Mutating a helical minibinder against a response regulator receiver protein

The starting design is a 75-residue minibinder with four helices, set against a response regulator receiver protein from Planctomycetota.

Target sequence: MASDSDSAMNDSDVISQASGSDDSSPSTGMVVFLSGDLIFASRVRAAATGAGLEFKLAGNLPEQSEHPVRFIVVDLSTRSKVVDGLMADVNQRFPDAQVIAYAPHVQVQRIRDARQHGIPTVLTRGQFNEGLTAMFEQ

Starting design: SIEEIVERMYKFFKEKYKDTATEKEFKEIKKIVKRVKRKLKKSPKVRRIEIKRLREDLKYAEPDQREVFLKVLNN

Backbone model:
Amino acid sequence: MASDSDSAMNDSDVISQASGSDDSSPSTGMVVFLSGDLIFASRVRAAATGAGLEFKLAGNLPEQSEHPVRFIVVDLSTRSKVVDGLMADVNQRFPDAQVIAYAPHVQVQRIRDARQHGIPTVLTRGQFNEGLTAMFEQ
Amino acid sequence: SIEEIVERMYKFFKEKYKDTATEKEFKEIKKIVKRVKRKLKKSPKVRRIEIKRLREDLKYAEPDQREVFLKVLNN
């Protein structure tokens, strides 16, 4: 009745973490996070890294980037002023980037204002949090 | 003090990302820390709002962050 414990271990469970490791290349995409929130900065960095993307924390949209900017994430509760003119700047500098903003659900006016400024995806903070792990998968 | 709390948040990030973050990114983190410190000193109302924001963000923190920040914020 005793199960063979050495035979019960699947060899497929031994996966080398180093076997597919690469340094980032110039073509590696980037997530730009416009936020003053260090807790979410760590979470967004982890999600970007998990999707194989570079990460940049900034207060304002960069003029240029060494990596193709795939995502621009805006924390409306700490960077509300960025919204004015953002989509024009993105369309000029990083036209392929997806723009995602979020705010606490109680900040209804910030959510409405971001949508009125043309940001295509505006989430509540809860929605952002729930989707974050897979958010940057392409 | 609250100011020490915010400084510990900065030190946590500096140590965690010292090998991967750029100098420009650390400059932005320093600006964030200064802004939070200003809010905490501005008035009792602004201070309460900022502490509430930090506590709400804690719900979304990674485990290593949550342990550090929760101890700090509960003081």

Binder residues F13, I29 and I32 gather around target L38, while binder F69 rests against target I39. Around this hydrophobic centre, binder Y17 and E62 hydrogen-bond to target S42, and binder E25 and D57 form salt bridges with target R45 and R125, respectively. All structures and outcomes here are computed, and none has been confirmed by experiment. Below, residues belong to the binder unless marked as the target's.

1. What does I to L at position 51, in helix 3, do? It gives a far better predicted binder, which becomes the running best. Neither side chain keeps in contact with the target. Elsewhere, E62 gains packing against target S42, and E25 loses it against target L57. Leucine generally suits helices better than β-branched isoleucine and may steady the fold, but the contacts do not explain so large a gain.

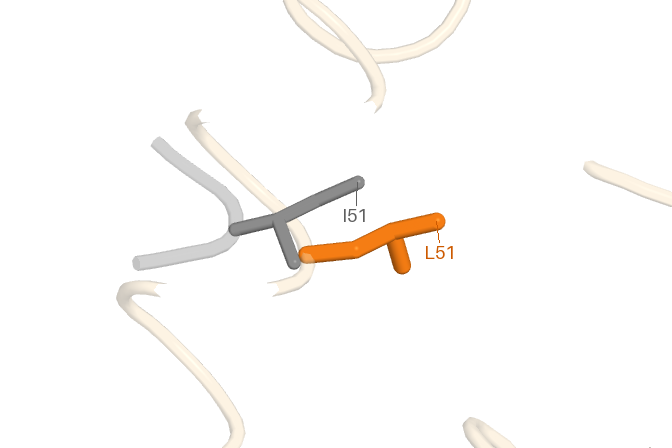
I to L at position 51, with the old side chain gray and the new one orange; target residues, blue in close-ups, are too distant to appear. Here and below, any dashes link polar atoms that lie close in one sampled model; the text follows the consensus of the predictions, so the two can differ.

2. How does Y to T at position 17 fare with Y to R at position 60? The pair makes a far poorer predicted binder. In the running best, Y17 in helix 1 hydrogen-bonds to target S42, and Y60 in helix 3 lies against target F40, R125 and N129. The variant cannot be placed reliably. Lost aromatic packing and repulsion between arginines are both plausible causes.

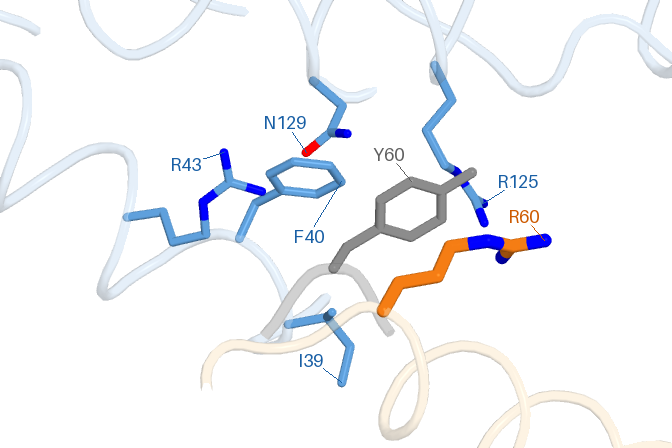
Y to R at position 60, overlaid on the earlier pose near target F40, R43, R125 and N129.

3. What follows from E to N at position 62, in the loop after helix 3? The result is a much poorer predicted binder. E62 lies against target S42 and R43, whereas N62, in a different pose, meets target G36 and T78 and bonds backbone to backbone with that glycine. The original site may need glutamate's reach or its negative charge.

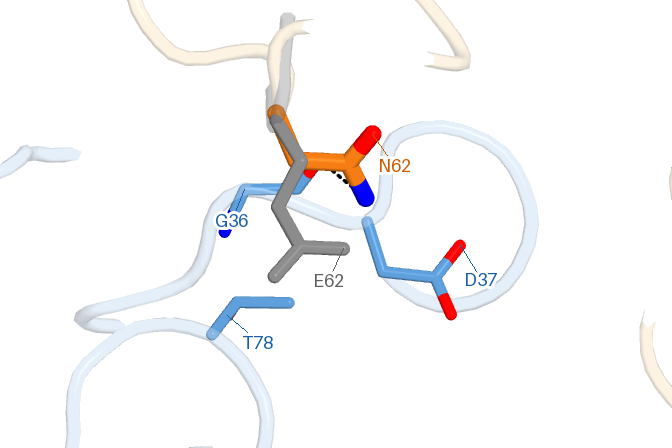
E to N at position 62, with the old binder overlaid on the new pose near target G36, D37 and T78.

4. Does Q to T at position 65, in helix 4, matter? Yes, this is a far poorer predicted binder. Q65 hydrogen-bonds to the backbone of target L38, and with threonine no dependable pose emerges. The shorter side chain probably cannot span that gap.

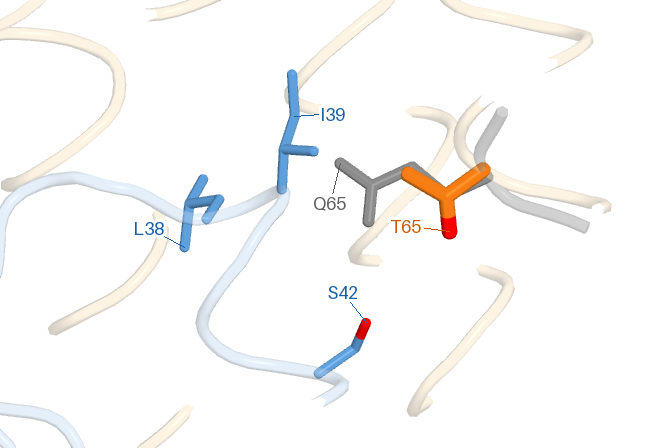
Q to T at position 65, beside target L38, I39 and S42.

5. What if Y to W at position 60 accompanies E to K at position 62? A much poorer predicted binder results. The binder sits differently: position 60 leaves target F40, R125 and N129 for target G59, and position 62 leaves target S42 and R43 for target G36, D37 and T78. Lysine may be repelled by target R43, though the larger ring could also contribute.

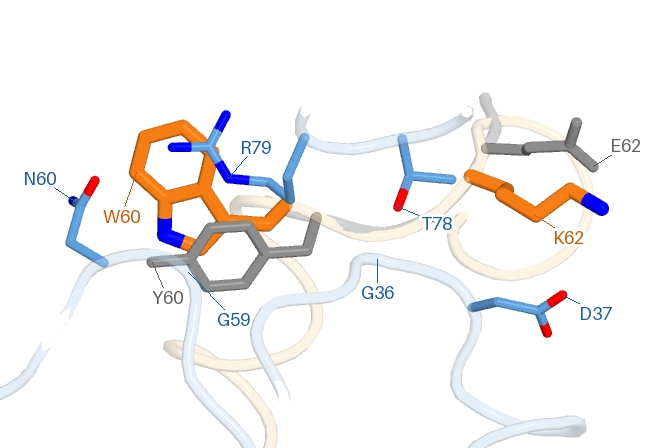
Y to W at position 60 and E to K at position 62, in the new pose near target G36, D37, G59 and T78.

6. How does Q to Y at position 65 compare with the running best? It is a poorer predicted binder. Glutamine's bond to the backbone of target L38 gives way, in another pose, to a hydrogen bond with target D37 and packing against target D37 and L38. Tyrosine still finds a polar partner, but its ring may not fit the original arrangement.

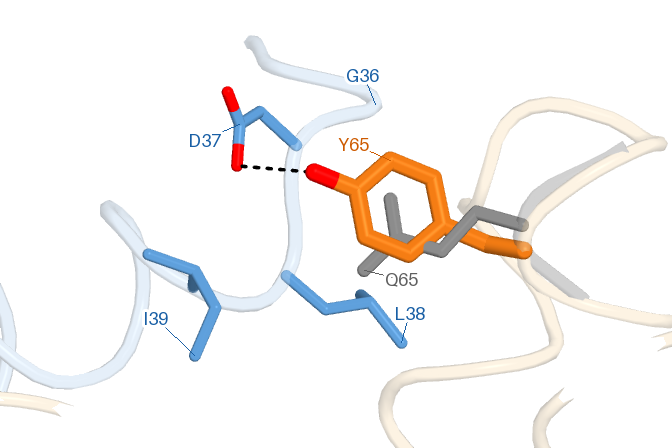
Q to Y at position 65, in the new pose near target D37 and L38.

7. What comes of E to W at position 28, in helix 2? The design becomes a far poorer predicted binder. E28 touches target L57 and A58, bonds to the backbone of target G59 and pairs with target R79. Tryptophan covers more surface and bonds to the backbone of target S35, but cannot keep the salt bridge. E25 also switches from target R45 to target K56, E62 loses target R43, and Q65 loses its backbone bond, suggesting that bulk here disturbs the wider interface.

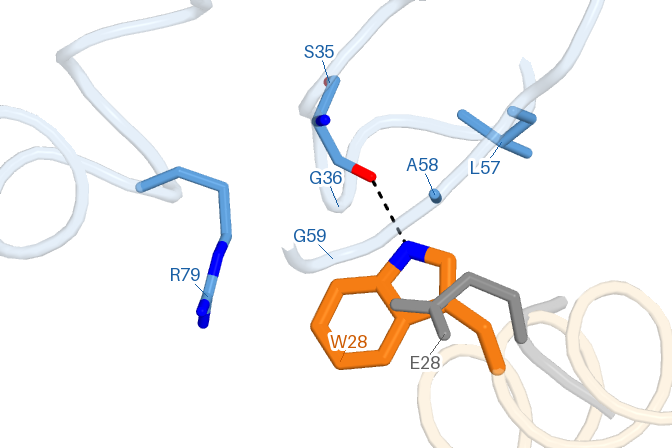
E to W at position 28, among target S35, L57, A58, G59 and R79.

8. Where does E to H at position 25, with Y to W at position 60, lead? It leads to a much poorer predicted binder. Histidine, mostly neutral, cannot replace the salt bridge from helix 2 to target R45, and tryptophan may fit badly beside target F40. With the pose uncertain, neither mutation can be singled out.

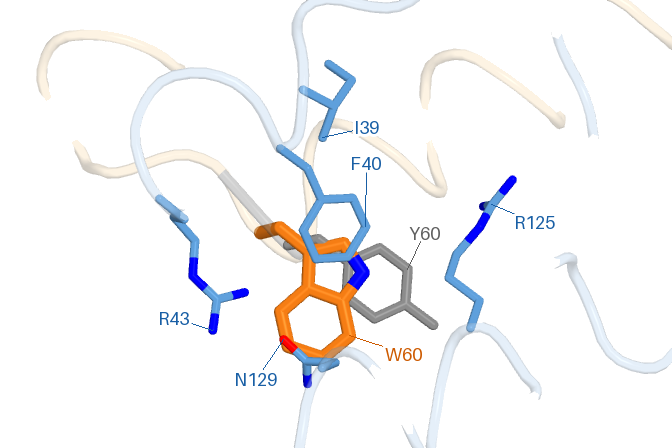
Y to W at position 60, overlaid on the earlier pose near target F40, R125 and N129.

9. What about L to F at position 58 and E to D at position 62? Together they yield a far poorer predicted binder. L58 in helix 3 normally rests on target I39, and E62 on target S42 and R43, but the variant has no reliable placement. Hydrophobicity and charge are both conserved, so size or shape probably matters at one or both sites.

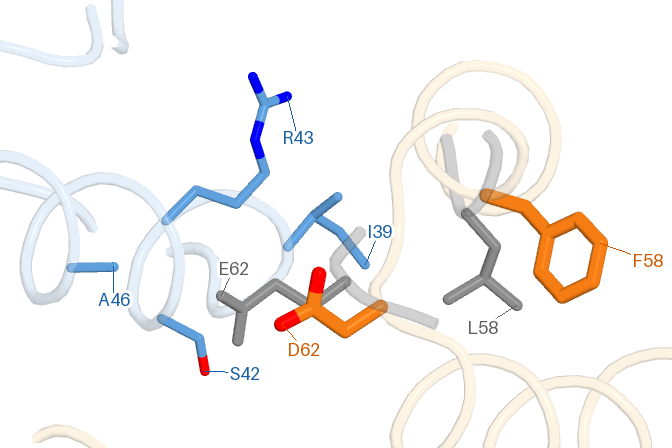
L to F at position 58 and E to D at position 62, overlaid on the earlier pose near target I39, S42 and R43.

10. How do Y to S at position 17 and E to V at position 25 perform together? They make a much poorer predicted binder. Both original residues engage target R45, one by packing and one by charge. Neither replacement holds a lasting contact, and the binder lies differently, perhaps because its grip on that arginine is gone.

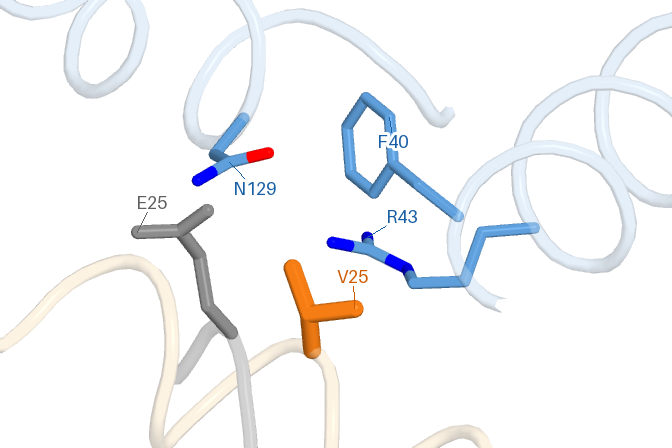
E to V at position 25, in the new pose with target F40, R43 and N129.

11. What happens with Y to A at position 17 plus T to D at position 20? This variant is a far poorer predicted binder. Alanine removes the ring and hydroxyl that meet target S42 and R45, while the loop residue T20 only grazes that arginine. Losing tyrosine seems the likelier cause, although the new pose is too uncertain to show it.

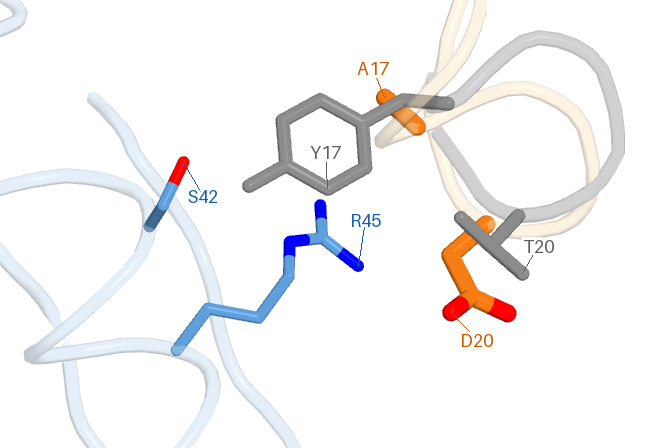
Y to A at position 17 and T to D at position 20, overlaid on the earlier pose near target S42 and R45.

12. What is the effect of K to S at position 16 with D to E at position 57? The outcome is a much poorer predicted binder. K16 in helix 1 merely brushes target S42, but D57 in helix 3 touches target I39 and pairs with target R125, close to the acidic target D37. A longer acid might upset this balance of attraction and repulsion, though there is no trustworthy pose to check.

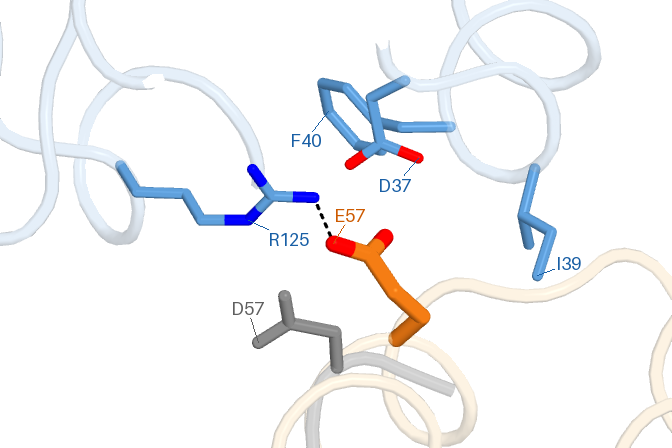
D to E at position 57, beside target D37, I39 and R125.

13. How does the design respond to T to D at position 20 and Y to D at position 60? It becomes a far poorer predicted binder. In an altered pose, position 20 trades a faint contact with target R45 for faint ones around target H105, and D60 meets target G59 and R79. Aspartate probably cannot replace the ring against target F40, even with arginines nearby, but its effect is not isolated.

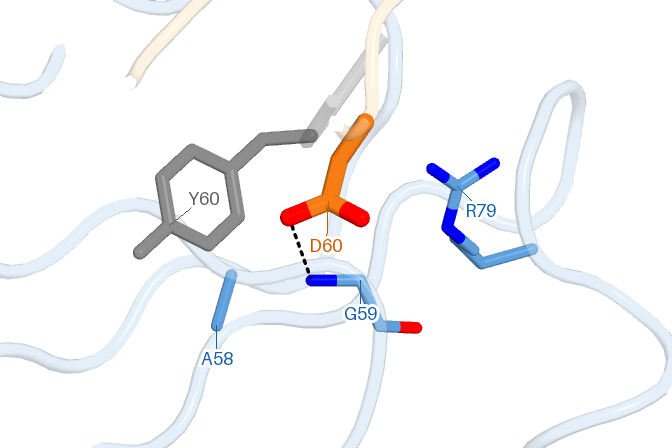
Y to D at position 60, in the new pose near target A58, G59 and R79.

14. What does Y to F at position 17 change? Removing just the hydroxyl produces a much poorer predicted binder. The ring still lies against target S42 and R45 and adds target A41, but the hydrogen bond to the serine is gone. E62 also loses its packing on that serine, and Q65 its bond to target L38. The hydroxyl appears to hold neighbouring contacts in register, consistent with the other trials at this position.

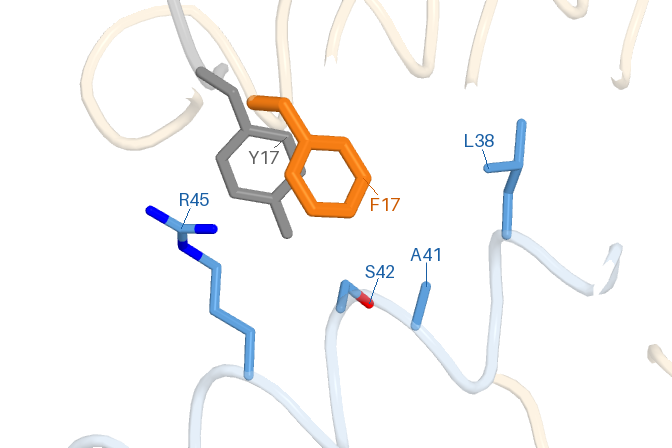
Y to F at position 17, beside target A41, S42 and R45.

15. How do E to M at position 25 and R to M at position 53 turn out? They give a far poorer predicted binder. E25 pairs with target R45, and R53 in helix 3 with target D37, but methionine can form neither salt bridge. In the rearranged complex, M25 skims target I39 and M53 leans on target R45. The charge pairs may help orient the binder.

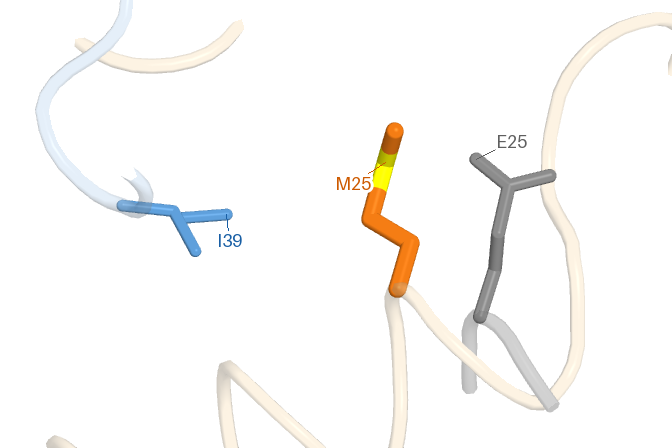
E to M at position 25, in the new pose near target I39.

16. What results from T to D at position 20 with I to Y at position 32? The combination is a much poorer predicted binder. I32 in helix 2 fits against target G36 and L38. The variant docks differently, with Y32 on target I39 and S42, and D20 on target P104 and H105. Tyrosine may be too large for the original spot, though aspartate could share the blame.

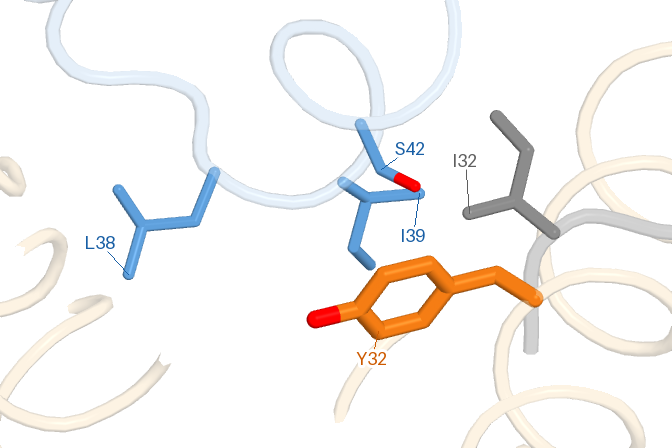
I to Y at position 32, in the new pose near target L38, I39 and S42.

17. What if E to Q at position 25 joins E to L at position 62? The design is then a far poorer predicted binder. The acids beside target R45 and R43 both become neutral, and no convincing pose remains. This suggests that the basic patch prefers negative partners, without showing which mutation costs more.

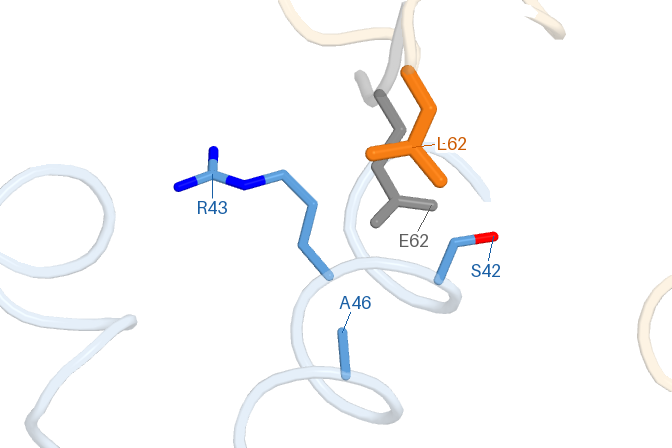
E to L at position 62, overlaid on the earlier pose near target S42, R43 and A46.

18. How do E to A at position 28 and V to L at position 36, both in helix 2, fare? They make a far better predicted binder, and both enter the running best. A28 keeps only the contact with target L57, giving up the salt bridge to target R79, while position 36 has no stable target contact before or after. As the pose shifts, V33 replaces I29 against target L38, and D57 loses its packing on target I39. A small residue at 28 may ease the fit, and both replacements favor helices, but neither can be credited alone.

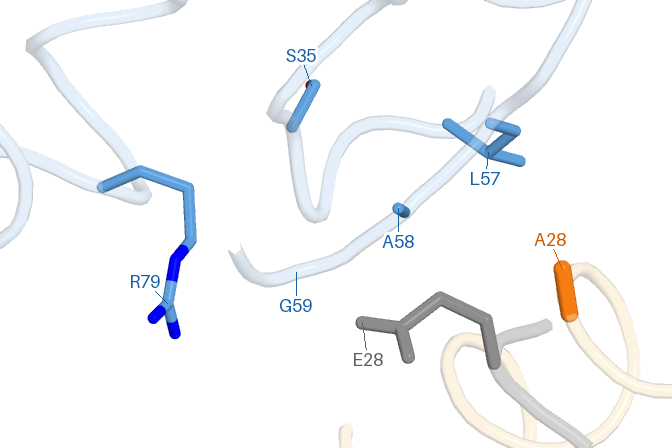
E to A at position 28, beside target L57, A58 and R79.

19. What do K to D at position 24, in helix 2, and I to K at position 49, in helix 3, bring? The variant is a better predicted binder and becomes the running best. Neither position holds a consistent target contact before or after. The pose shifts and V33 leaves target L38. Altered surface charge might help, but the contacts do not explain the gain.

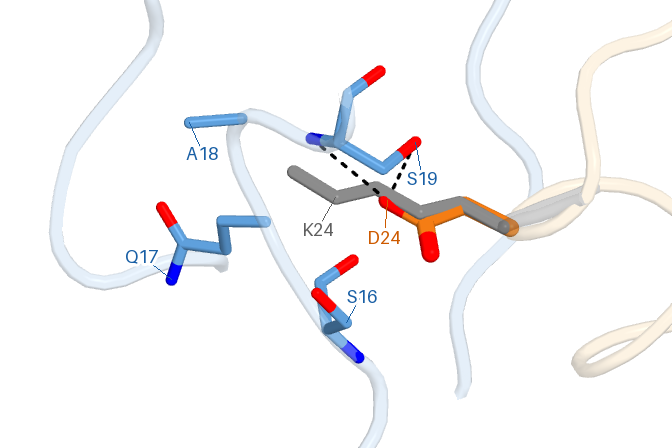
K to D at position 24, in the new pose with target S16, Q17, A18 and S19.

The best design overall comes from trial 19 and is a far better predicted binder than the start, with a confidently modelled interface. It carries the new residues D24, A28, L36, K49 and L51.

Final design: SIEEIVERMYKFFKEKYKDTATEDEFKAIKKIVKRLKRKLKKSPKVRRKELKRLREDLKYAEPDQREVFLKVLNN

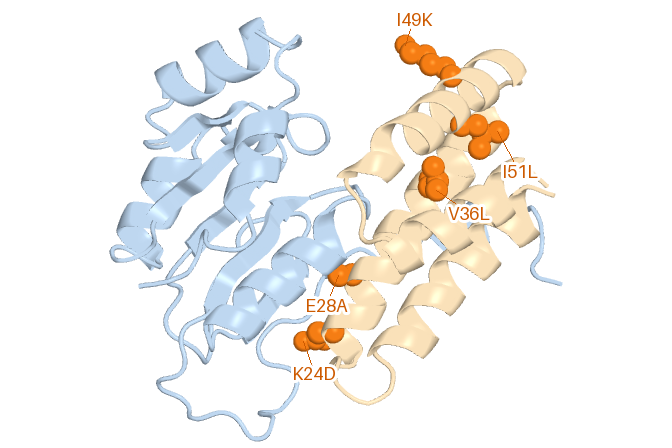
The final complex, with the target pale blue, the binder pale orange and the side chains that differ from the start as orange spheres.

Against this target, the predictions favor hydrophobic cover for target L38 and I39, supplied in the final model mainly by F13, I29, I32 and L58. Around that centre they favor tyrosine at 17, with its hydroxyl on target S42, glutamate at 62 beside target R43, and glutamine at 65 reaching the backbone of target L38. Single mutations support each of these three. Evidence from paired mutations also favors keeping Y60 against target F40, and E25, R53 and D57 opposite target R45, D37 and R125, respectively.

The predictions also favor helix-friendly residues at the edge of the interface or away from it: leucine at 51, and alanine at 28 together with leucine at 36. They argue against a bulky ring at 28 and possibly at 32 or 58, against removing the acids that face target R43 and R45, and against assuming that a similar side chain can replace a well-placed hydrogen bond.